Scientist: The target is a bacterial type II toxin-antitoxin system HicA family toxin.

Target sequence: MKKYSSNKDINMLVRILLKKKGWSIKQGRHPRLITPSGIKITVPSTPSDCRAFKSFKMDIRRLKEL

Starting antibody Fv, with heavy (HC) and light (LC) chains each numbered sequentially: VH: QVQLVQSGAEVKKPGASVKVSCRASGYTPPMPYNSWVRQAPGQGLEWMGWIFPKYGNTDYSQKLQGRVTMTTDTSTNTVYMELRTLQSDDTAVYYCARFYVVEDPDGTPKVPFVWGQGTTVTVSS VL: DVVMTQSPLSLPVTLGQPASISCRSSQSLLDSDGNTRLNWFQQGPGQSPRRLIYKVSNRDSGVPDRFSGSGSGTDFTLKISRVEAEDVGVYYCMQKRRLIMTFGGGTKVEIK

Predicted complex (target, then binder):
């Protein structure tokens, strides 16, 4: 499977989201996750903080509302 | 209650650059996204681009690509828009705008949309 | 690119009478999540724009109920059931898809 982050929980969440209708990802040096509404966010590819997954998960929840 | 306060009016000559600031005051909402929109005298609204301060990514209108740069200073909750190589048809009021997500006490999400007061930029020789 | 077309460009209205503003998009505004992110803005003389309606028909907080939005796909309408003096200004439809904002050309509402 394609890797999007060195953080395994972030990587798993991105893979789960990409299975859902309307989610996509734009490949490149900095992968960008695209929400069904078209919002583009950068996936934390090399996060240094163990709390990075919780932060990313909360951002995804908020972005779904935009 | 987010308020957006923009920097003051500017008069520029063709070929110069302008950098407009937009400072958010009030509480700091989670996950804000900022957009810049301009309005030439007597004309409609024209989207210029957006910036997500948290992720630092941007996207610009095709018309302005290469001339516009949007940046952020998270320590002061401020977003900047710089437009280079000014022409007379860049004379306009420049607005910053912000979407953000808030939750009611019952957990219901809302997405307010707020405009700044506008910054008049006049480009004349 | 999505093009947003408003009509009429100018709308003189007698106080207390209804007003109707049309907005048409060059492409369907229905997103893959089932939402249609079509907005209506009001800009009074010398003022910043402010949002009236989001997602076609939802009034923003503090917007009087005389404002209503409707439509789907490519055709959208803003209605003011009874125009008041404070309603003068320019009205814009705007689509927000993939964070790109595309505005209609505007409709100037004025009291005749």
């Amino acid at each position: 499977m394609k890797k999007y982050s060195s953080n395994k929980d972030i990587n798993m969440l991105v893979r789960i989201l990409l299975k859902k209708k309307g989610w996509s990802i734009k490949q490149g040096r900095h992968p960008r996750l695209i929400t069904p509404s078209g919002i583009k966010i950068t996936v934390p590819s090399t996060p240094s903080d163990c709390r990075a997954f919780k932060s990313f998960k909360m951002d995804i929840r908020r972005l779904k509302e935009l | 209650q987010v308020q957006l306060v923009q920097s003051g009016a500017e008069v520029k000559k063709p070929g110069a650059s302008v950098k407009v600031s937009c400072r958010a005051s009030g509480y700091t909402p989670p996950m804000p996204y900022n957009s810049w929109v301009r309005q030439a005298p007597g004309q409609g609204l024209e989207w210029m681009g957006w910036i997500f301060p948290k992720y630092g990514n941007t996207d610009y209108s095709q018309k302005l690509q290469g001339r516009v740069t949007m940046t952020t200073d998270t320590s002061t909750n401020t977003v900047y828009m710089e437009l280079r190589t000014l022409q007379s048809d860049d004379t306009a009021v420049y607005y910053c705008a912000r979407f953000y997500v808030v939750e009611d006490p019952d957990g219901t999400p809302k997405v307010p949309f707020v405009w700044g007061q506008g910054t008049t930029v006049t480009v004349s020789s | 690119d999505v093009v947003m077309t408003q009509s009429p460009l100018s709308l003189p209205v007698t106080l207390g009478q209804p007003a109707s503003i049309s907005c048409r998009s060059s492409q369907s505004l229905l997103d893959s999540d089932g939402n249609t992110r079509l907005n209506w803005f009001q800009q009074g003389p010398g003022q910043s724009p402010r949002r009236l309606i989001y997602k076609v028909s939802n009034r923003d907080s503090g917007v009087p109920d005389r404002f209503s939005g409707s439509g789907s796909g490519t055709d959208f309408t803003l209605k003011i059931s009874r125009v008041e003096a404070e309603d003068v200004g320019v009205y814009y439809c705007m689509q927000k898809r993939r964070l790109i904002m595309t505005f209609g050309g505007g409709t100037k509402v004025e009291i005749k």

Every structure and binding outcome here is predicted by computation rather than measured.

What happens with HC Asp59Asn and LC Leu99Ile?

Colleague: Predicted affinity is about the same, so the starting design remains the running best. HC position 59, in CDR-H2, makes no consistent target contact either way. In CDR-L3, isoleucine keeps leucine's contact with target Ile39 and adds target Ser37, suggesting that either hydrophobic shape fits.

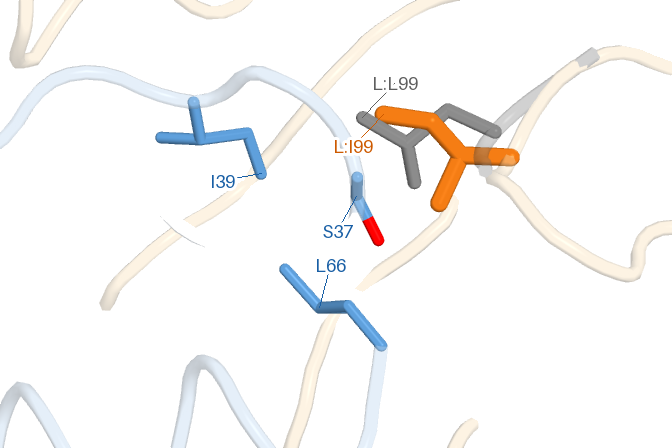
LC Leu99Ile near target Ser37, Ile39 and Leu66, with the old binder overlaid on the new pose (old side chain gray, new orange, target blue). Each close-up shows one of several predicted models, with close polar atoms joined by dashes; a bond that most other predictions lack is treated as absent in the text.

Scientist: And HC Tyr55Asn with LC Lys96Asp?

Colleague: Predicted affinity is lower. HC Tyr55, in CDR-H2, rests against target Ile41 and hydrogen-bonds to target Asp59, while LC Lys96, in CDR-L3, bonds to the backbone of target Leu66. The mutant cannot be placed reliably, so losing either interaction could be responsible.

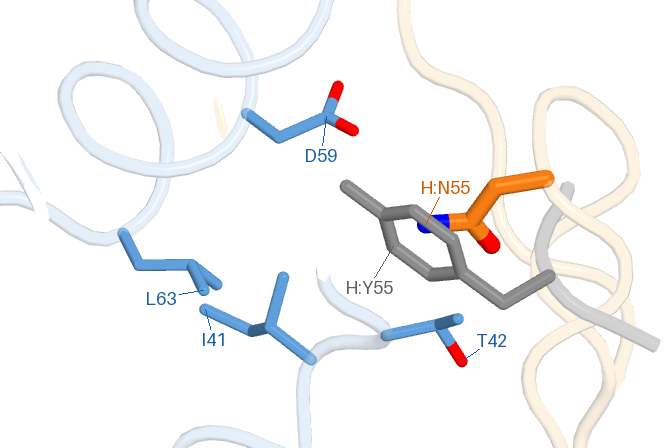
HC Tyr55Asn with target Ile41, Thr42, Asp59 and Leu63.

Scientist: How about HC Pro109Leu and LC Asp33Asn?

Colleague: This mutant has higher predicted affinity and becomes the running best. In CDR-H3, proline touches target Glu65, whereas leucine spans both Glu65 and Arg61, plausibly lying along their carbon stems. The HC Gly107 backbone also gains a hydrogen bond to target Arg61. In CDR-L1, position 33 trades contact with target Pro36 for a graze against Lys64. Neither replacement can be credited alone.

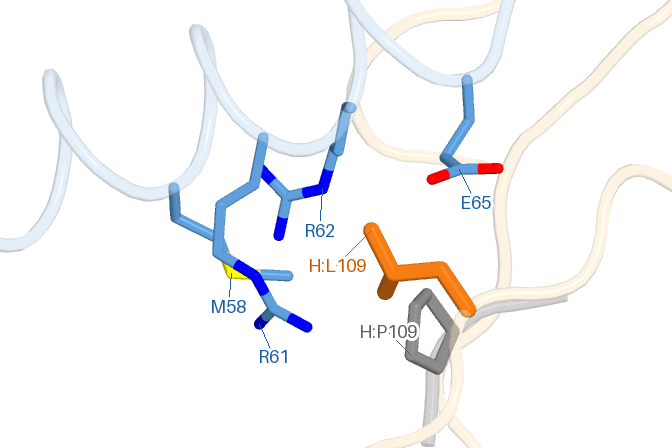
HC Pro109Leu near target Met58, Arg61, Arg62 and Glu65, with the old binder overlaid on the new pose.

Scientist: What does HC Val101Leu do alongside HC Leu109Pro?

Colleague: Predicted affinity is far lower. In the running best, CDR-H3 covers the target helix, with HC Val101 against its Arg62 and Leu66 and HC Leu109 against its Arg61 and Glu65. No dependable pose emerges for the mutant. Leucine might crowd position 101, and restoring proline may shorten the reach of 109.

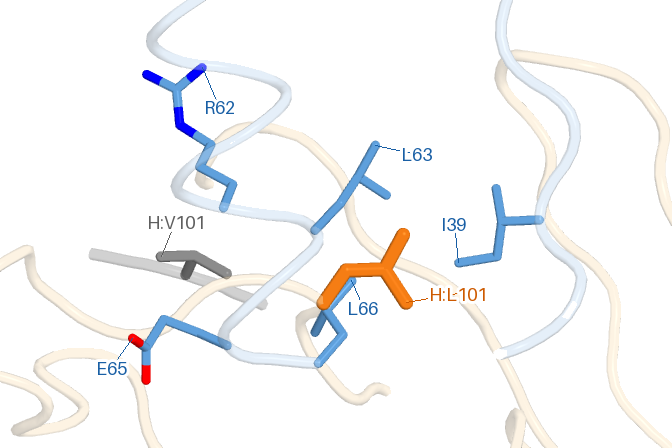
HC Val101Leu overlaid on the earlier pose, with target Ile39, Arg62, Leu63, Glu65 and Leu66.

Scientist: Suppose the HC takes Val101Asp, Glu103Met and Leu109Ile.

Colleague: Predicted affinity is essentially unchanged, and the running best stands. HC Asp101 gives up target Leu66 but forms a salt bridge with target Arg62. HC Met103 loses glutamate's bridge to target Arg61 and meets target Met58 instead. HC Ile109 keeps leucine's partners and adds target Arg62. Target Leu66 also gains HC Val111 and loses LC Leu99. These exchanges may roughly cancel.

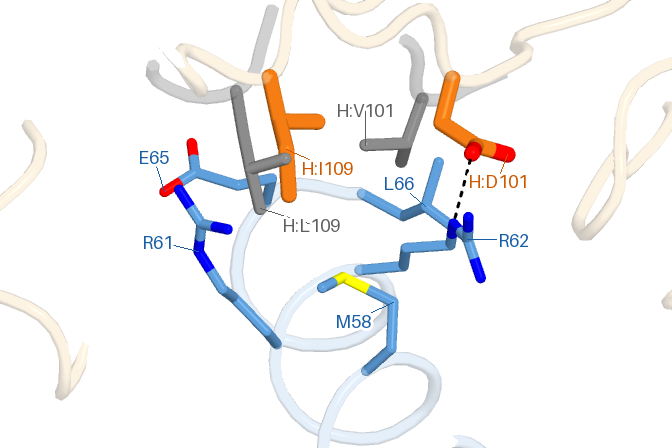
HC Leu109Ile and Val101Asp with target Met58, Arg61, Arg62, Glu65 and Leu66.

Scientist: What about HC Tyr55Arg with HC Leu109Val?

Colleague: The pair gives lower predicted affinity. The aromatic ring against target Ile41 becomes a flexible, charged chain, and valine offers less reach toward target Arg61 and Glu65. Either could hurt, but the mutant's placement is too uncertain to tell.

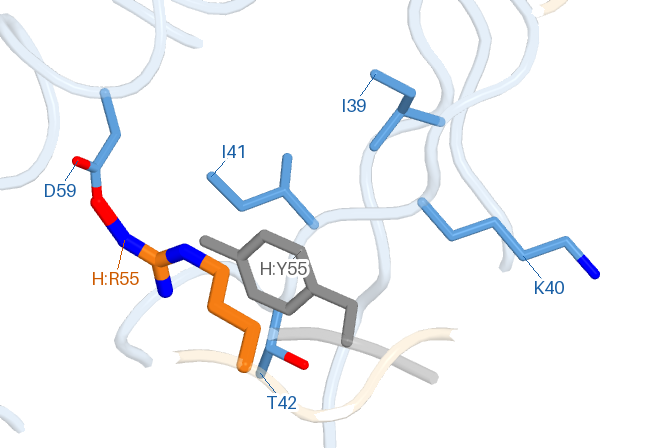
HC Tyr55Arg with target Ile39, Lys40, Ile41, Thr42 and Asp59.

Scientist: And HC Tyr55Asn paired with LC Ser32Arg?

Colleague: Here predicted affinity is much lower. Asparagine has little hydrophobic surface to offer target Ile41. LC Ser32, in CDR-L1, only brushes target Lys21 and Pro36, and arginine would bring bulk and positive charge near that lysine. Both explanations are inferences, since the prediction settles on no clear arrangement.

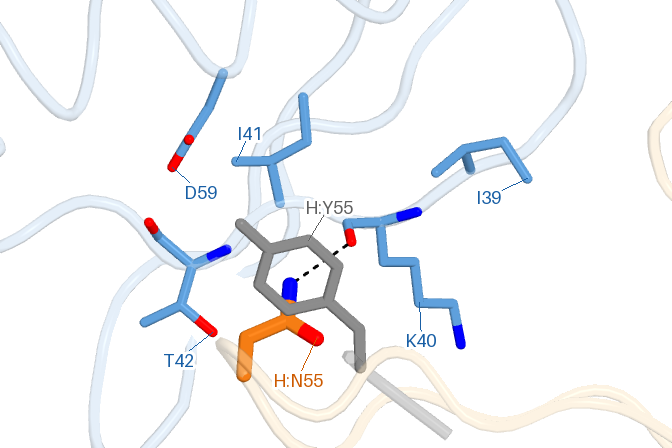
HC Tyr55Asn with target Ile39, Lys40, Ile41, Thr42 and Asp59.

Scientist: How do HC Tyr55Lys and HC Glu103Arg fare?

Colleague: They come out lower in predicted affinity. Lysine removes the ring beside target Ile41, and arginine puts a positive charge where glutamate pairs with target Arg61. Repulsion is plausible, though there is no trustworthy pose to confirm it.

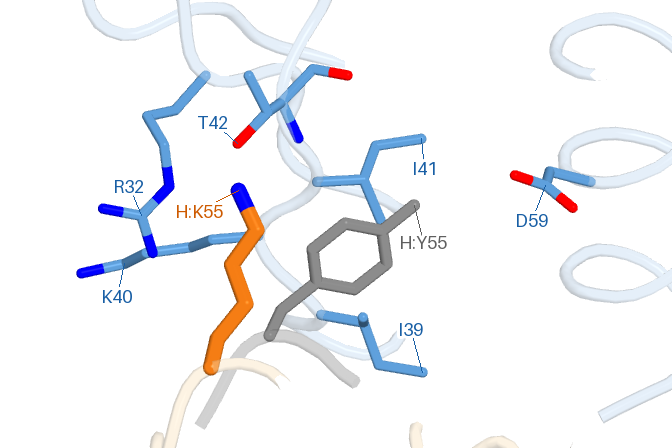
HC Tyr55Lys overlaid on the earlier pose, with target Arg32, Ile39, Lys40, Ile41, Thr42 and Asp59.

Scientist: What comes of HC Asn57Ser and HC Phe113Asp?

Colleague: Predicted affinity is higher, making this the running best. In CDR-H2, serine keeps asparagine's hydrogen bond to the target Lys40 backbone while shedding its packing against target Ile39 and Lys40. HC Trp50 now meets target Ile39 and HC Val111 meets target Leu66, although LC Lys96 loses its bond to Leu66. Perhaps the smaller serine lets the tryptophan approach. Position 113, in CDR-H3, has no lasting target contact either way, but could contribute indirectly.

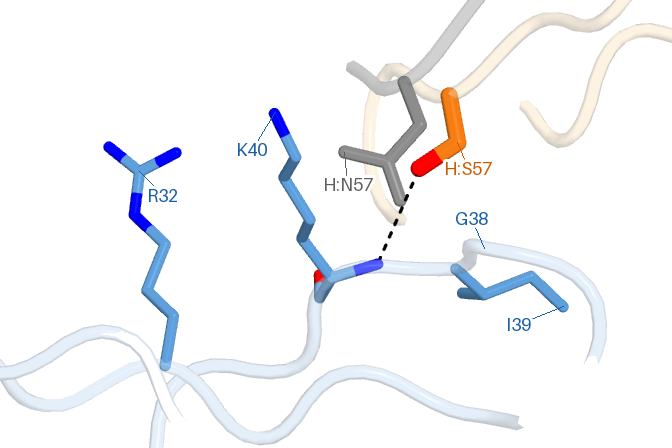
HC Asn57Ser with target Arg32, Gly38, Ile39 and Lys40.

Scientist: What if HC Pro32Tyr, HC Phe52Val and LC Lys96Asp come together?

Colleague: Predicted affinity is far higher, and all three carry into the running best. In CDR-H2, valine retains only target Ile39 from phenylalanine's patch of Ile39, Leu63 and Leu66. HC position 32, in CDR-H1, stays off the target, and LC position 96 loses its faint touch on target Leu66.

Elsewhere, HC Trp50 gains target Gly38 and HC Ser57 nestles against target Lys40. HC Tyr55 leaves target Ile39, HC Leu109 leaves target Met58, and LC Arg37 loses a bond to the target Lys64 backbone. These contacts do not explain so large a gain, which might involve loop shape or charge. LC Lys96Asp is evidently acceptable here, pointing tentatively to HC Tyr55Asn as the problem in their earlier pairing.

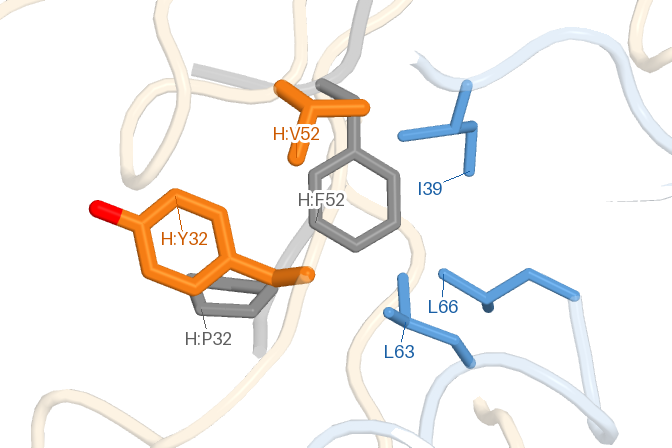
HC Phe52Val and Pro32Tyr with target Ile39, Leu63 and Leu66.

Scientist: How about HC Pro30Gln with HC Lys54Ala?

Colleague: That leaves predicted affinity far lower. HC Pro30, in CDR-H1, sits against target Arg62, whereas glutamine only skims target Asp59. Alanine cannot make the salt bridge from HC Lys54, in CDR-H2, to that aspartate. LC Arg98 also loses contact with target Ser37. The weakened hold on the helix probably matters, though each replacement's share is unknown.

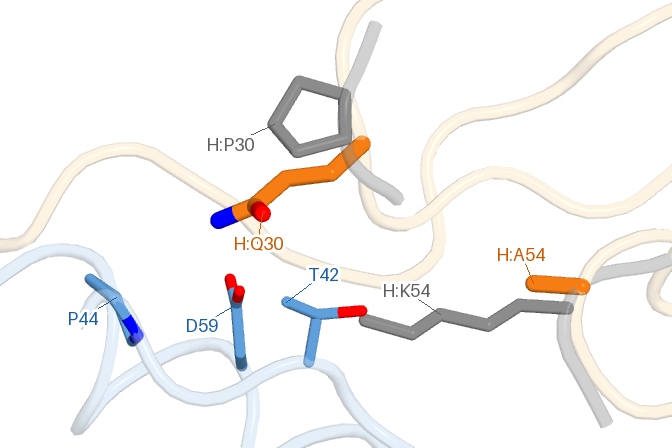
HC Pro30Gln and Lys54Ala near target Thr42, Pro44 and Asp59, with the old binder overlaid on the new pose.

Scientist: And HC Val52Tyr with LC Arg37Val?

Colleague: Much lower predicted affinity results. Tyrosine touches target Ile39 just as valine does, LC position 37 in CDR-L1 loses a marginal contact with target Leu66, and HC Tyr55 gains target Thr42. Those small changes hardly account for the drop. Tyrosine's bulk or hydroxyl may fit poorly, or the arginine may support the interface indirectly.

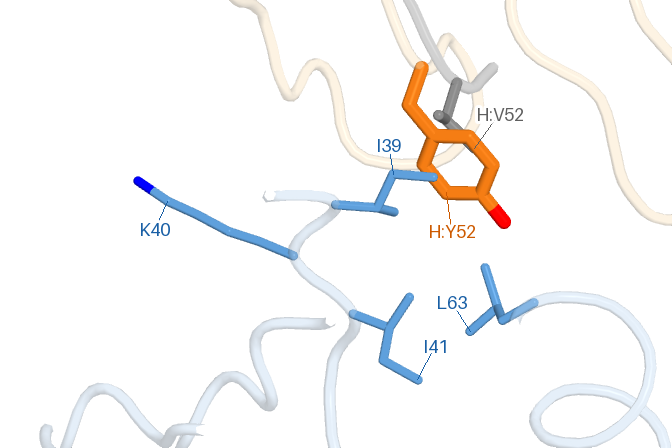
HC Val52Tyr with target Ile39, Lys40, Ile41 and Leu63.

Scientist: What follows from HC Tyr55Met and HC Leu109Tyr?

Colleague: The predicted affinity is far lower. Methionine touches target Ile39, Ile41, Asp59 and Leu63, but lacks tyrosine's hydrogen bond to Asp59. HC Tyr109 loses target Arg61 and scarcely reaches Glu65. HC Gly107 loses its bond to target Arg61, and HC Val111 leaves target Glu65 and Leu66. Target Arg62 gains a bridge with HC Glu103 but lies near the like-charged HC Lys54. Broader contact at 55 apparently cannot offset these disruptions.

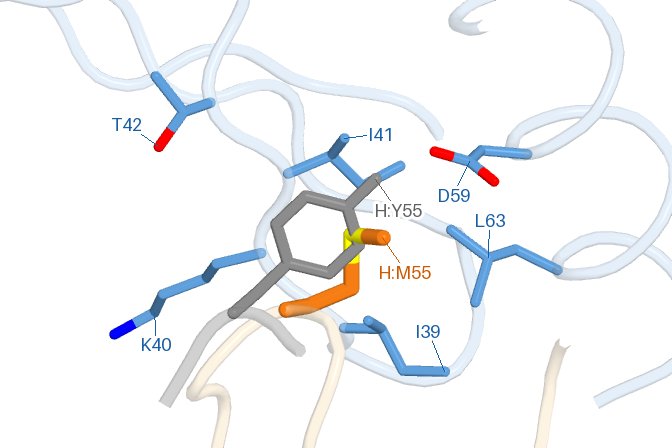
HC Tyr55Met with target Ile39, Lys40, Ile41, Thr42, Asp59 and Leu63.

Scientist: What about HC Trp50Thr and HC Ser57Trp?

Colleague: Predicted affinity ends up much lower. In CDR-H2, threonine loses tryptophan's contacts with target Gly38 and Ile39. HC Trp57 lies against target Ser37 and Ile39, bonding to the Ser37 backbone in place of Lys40's. HC Val52 and LC Leu99 both lose target Ile39, and the latter also loses Ser37. New contacts form, including HC Met31 with target Leu66, but moving the large ring seems to upset the fit around the strand.

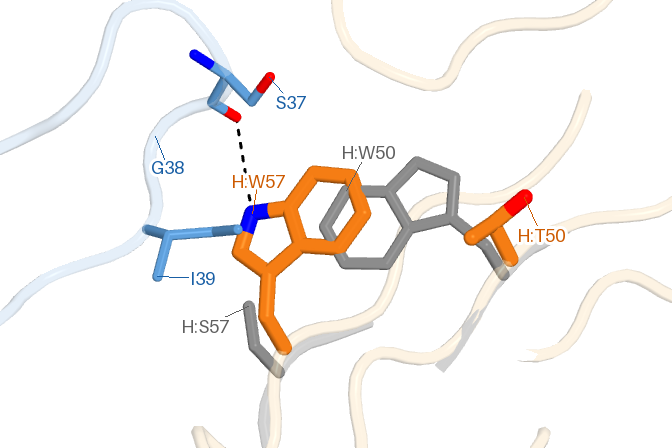
HC Ser57Trp and Trp50Thr near target Ser37, Gly38 and Ile39, with the old binder overlaid on the new pose.

Scientist: And HC Tyr32Pro, Ser57Asn and Leu109Pro together?

Colleague: These reversions give far lower predicted affinity. HC Tyr32 has no regular target partner, but HC Ser57 bonds to target Lys40 and HC Leu109 covers target Arg61 and Glu65. With the mutant's pose unresolved, the loss cannot be assigned to any one reversion.

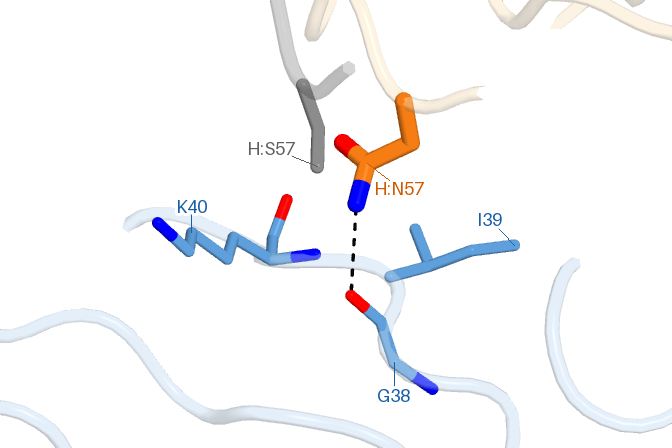
HC Ser57Asn with target Gly38, Ile39 and Lys40.

Scientist: Which design comes out best overall?

Colleague: The one carrying HC Pro32Tyr, Phe52Val, Asn57Ser, Pro109Leu and Phe113Asp, plus LC Asp33Asn and Lys96Asp. Its predicted affinity is far higher than the starting design's, and its interface is modelled with confidence.

Final sequence: VH: QVQLVQSGAEVKKPGASVKVSCRASGYTPPMYYNSWVRQAPGQGLEWMGWIVPKYGSTDYSQKLQGRVTMTTDTSTNTVYMELRTLQSDDTAVYYCARFYVVEDPDGTLKVPDVWGQGTTVTVSS VL: DVVMTQSPLSLPVTLGQPASISCRSSQSLLDSNGNTRLNWFQQGPGQSPRRLIYKVSNRDSGVPDRFSGSGSGTDFTLKISRVEAEDVGVYYCMQDRRLIMTFGGGTKVEIK

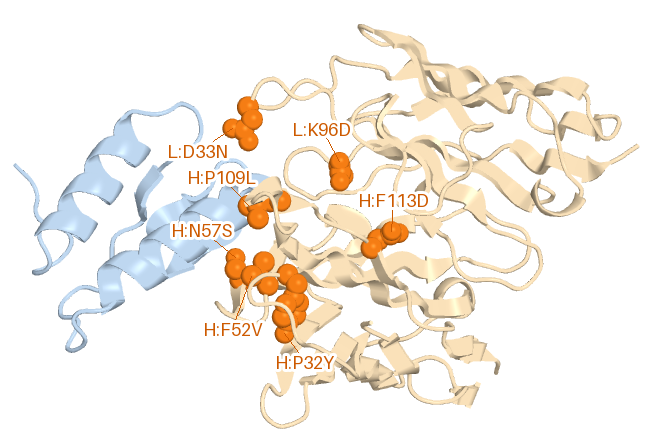
The whole final complex, with the target pale blue, the binder pale orange and side chains that differ from the start as orange spheres.

Scientist: So what does this target want from a binder?

Colleague: The predictions favor gripping its strand and helix together. On the target's Gly38 to Ile41 strand, they favor a large aromatic at HC 50, compact valine at HC 52 and a small hydrogen-bonding residue at HC 57, with leucine or isoleucine at LC 99 beside Ile39. HC Tyr55 links the two surfaces, its ring on target Ile41 and its hydroxyl suited to target Asp59.

On the helix, they favor complementary charges, with HC Lys54 opposite target Asp59 and HC Glu103 opposite target Arg61, which also bonds to the HC Gly107 backbone. Nonpolar HC Pro30, Met31, Val101 and Val111 cover the stretch from target Asp59 to Leu66, with leucine, or perhaps isoleucine, at HC 109 across target Arg61 and Glu65.

The predictions argue against replacing HC Tyr55, removing HC Lys54, making HC 103 positive, swapping the large and small residues at HC 50 and 57, or putting proline, valine or tyrosine at HC 109. Because every mutant combines replacements, each preference remains an inference.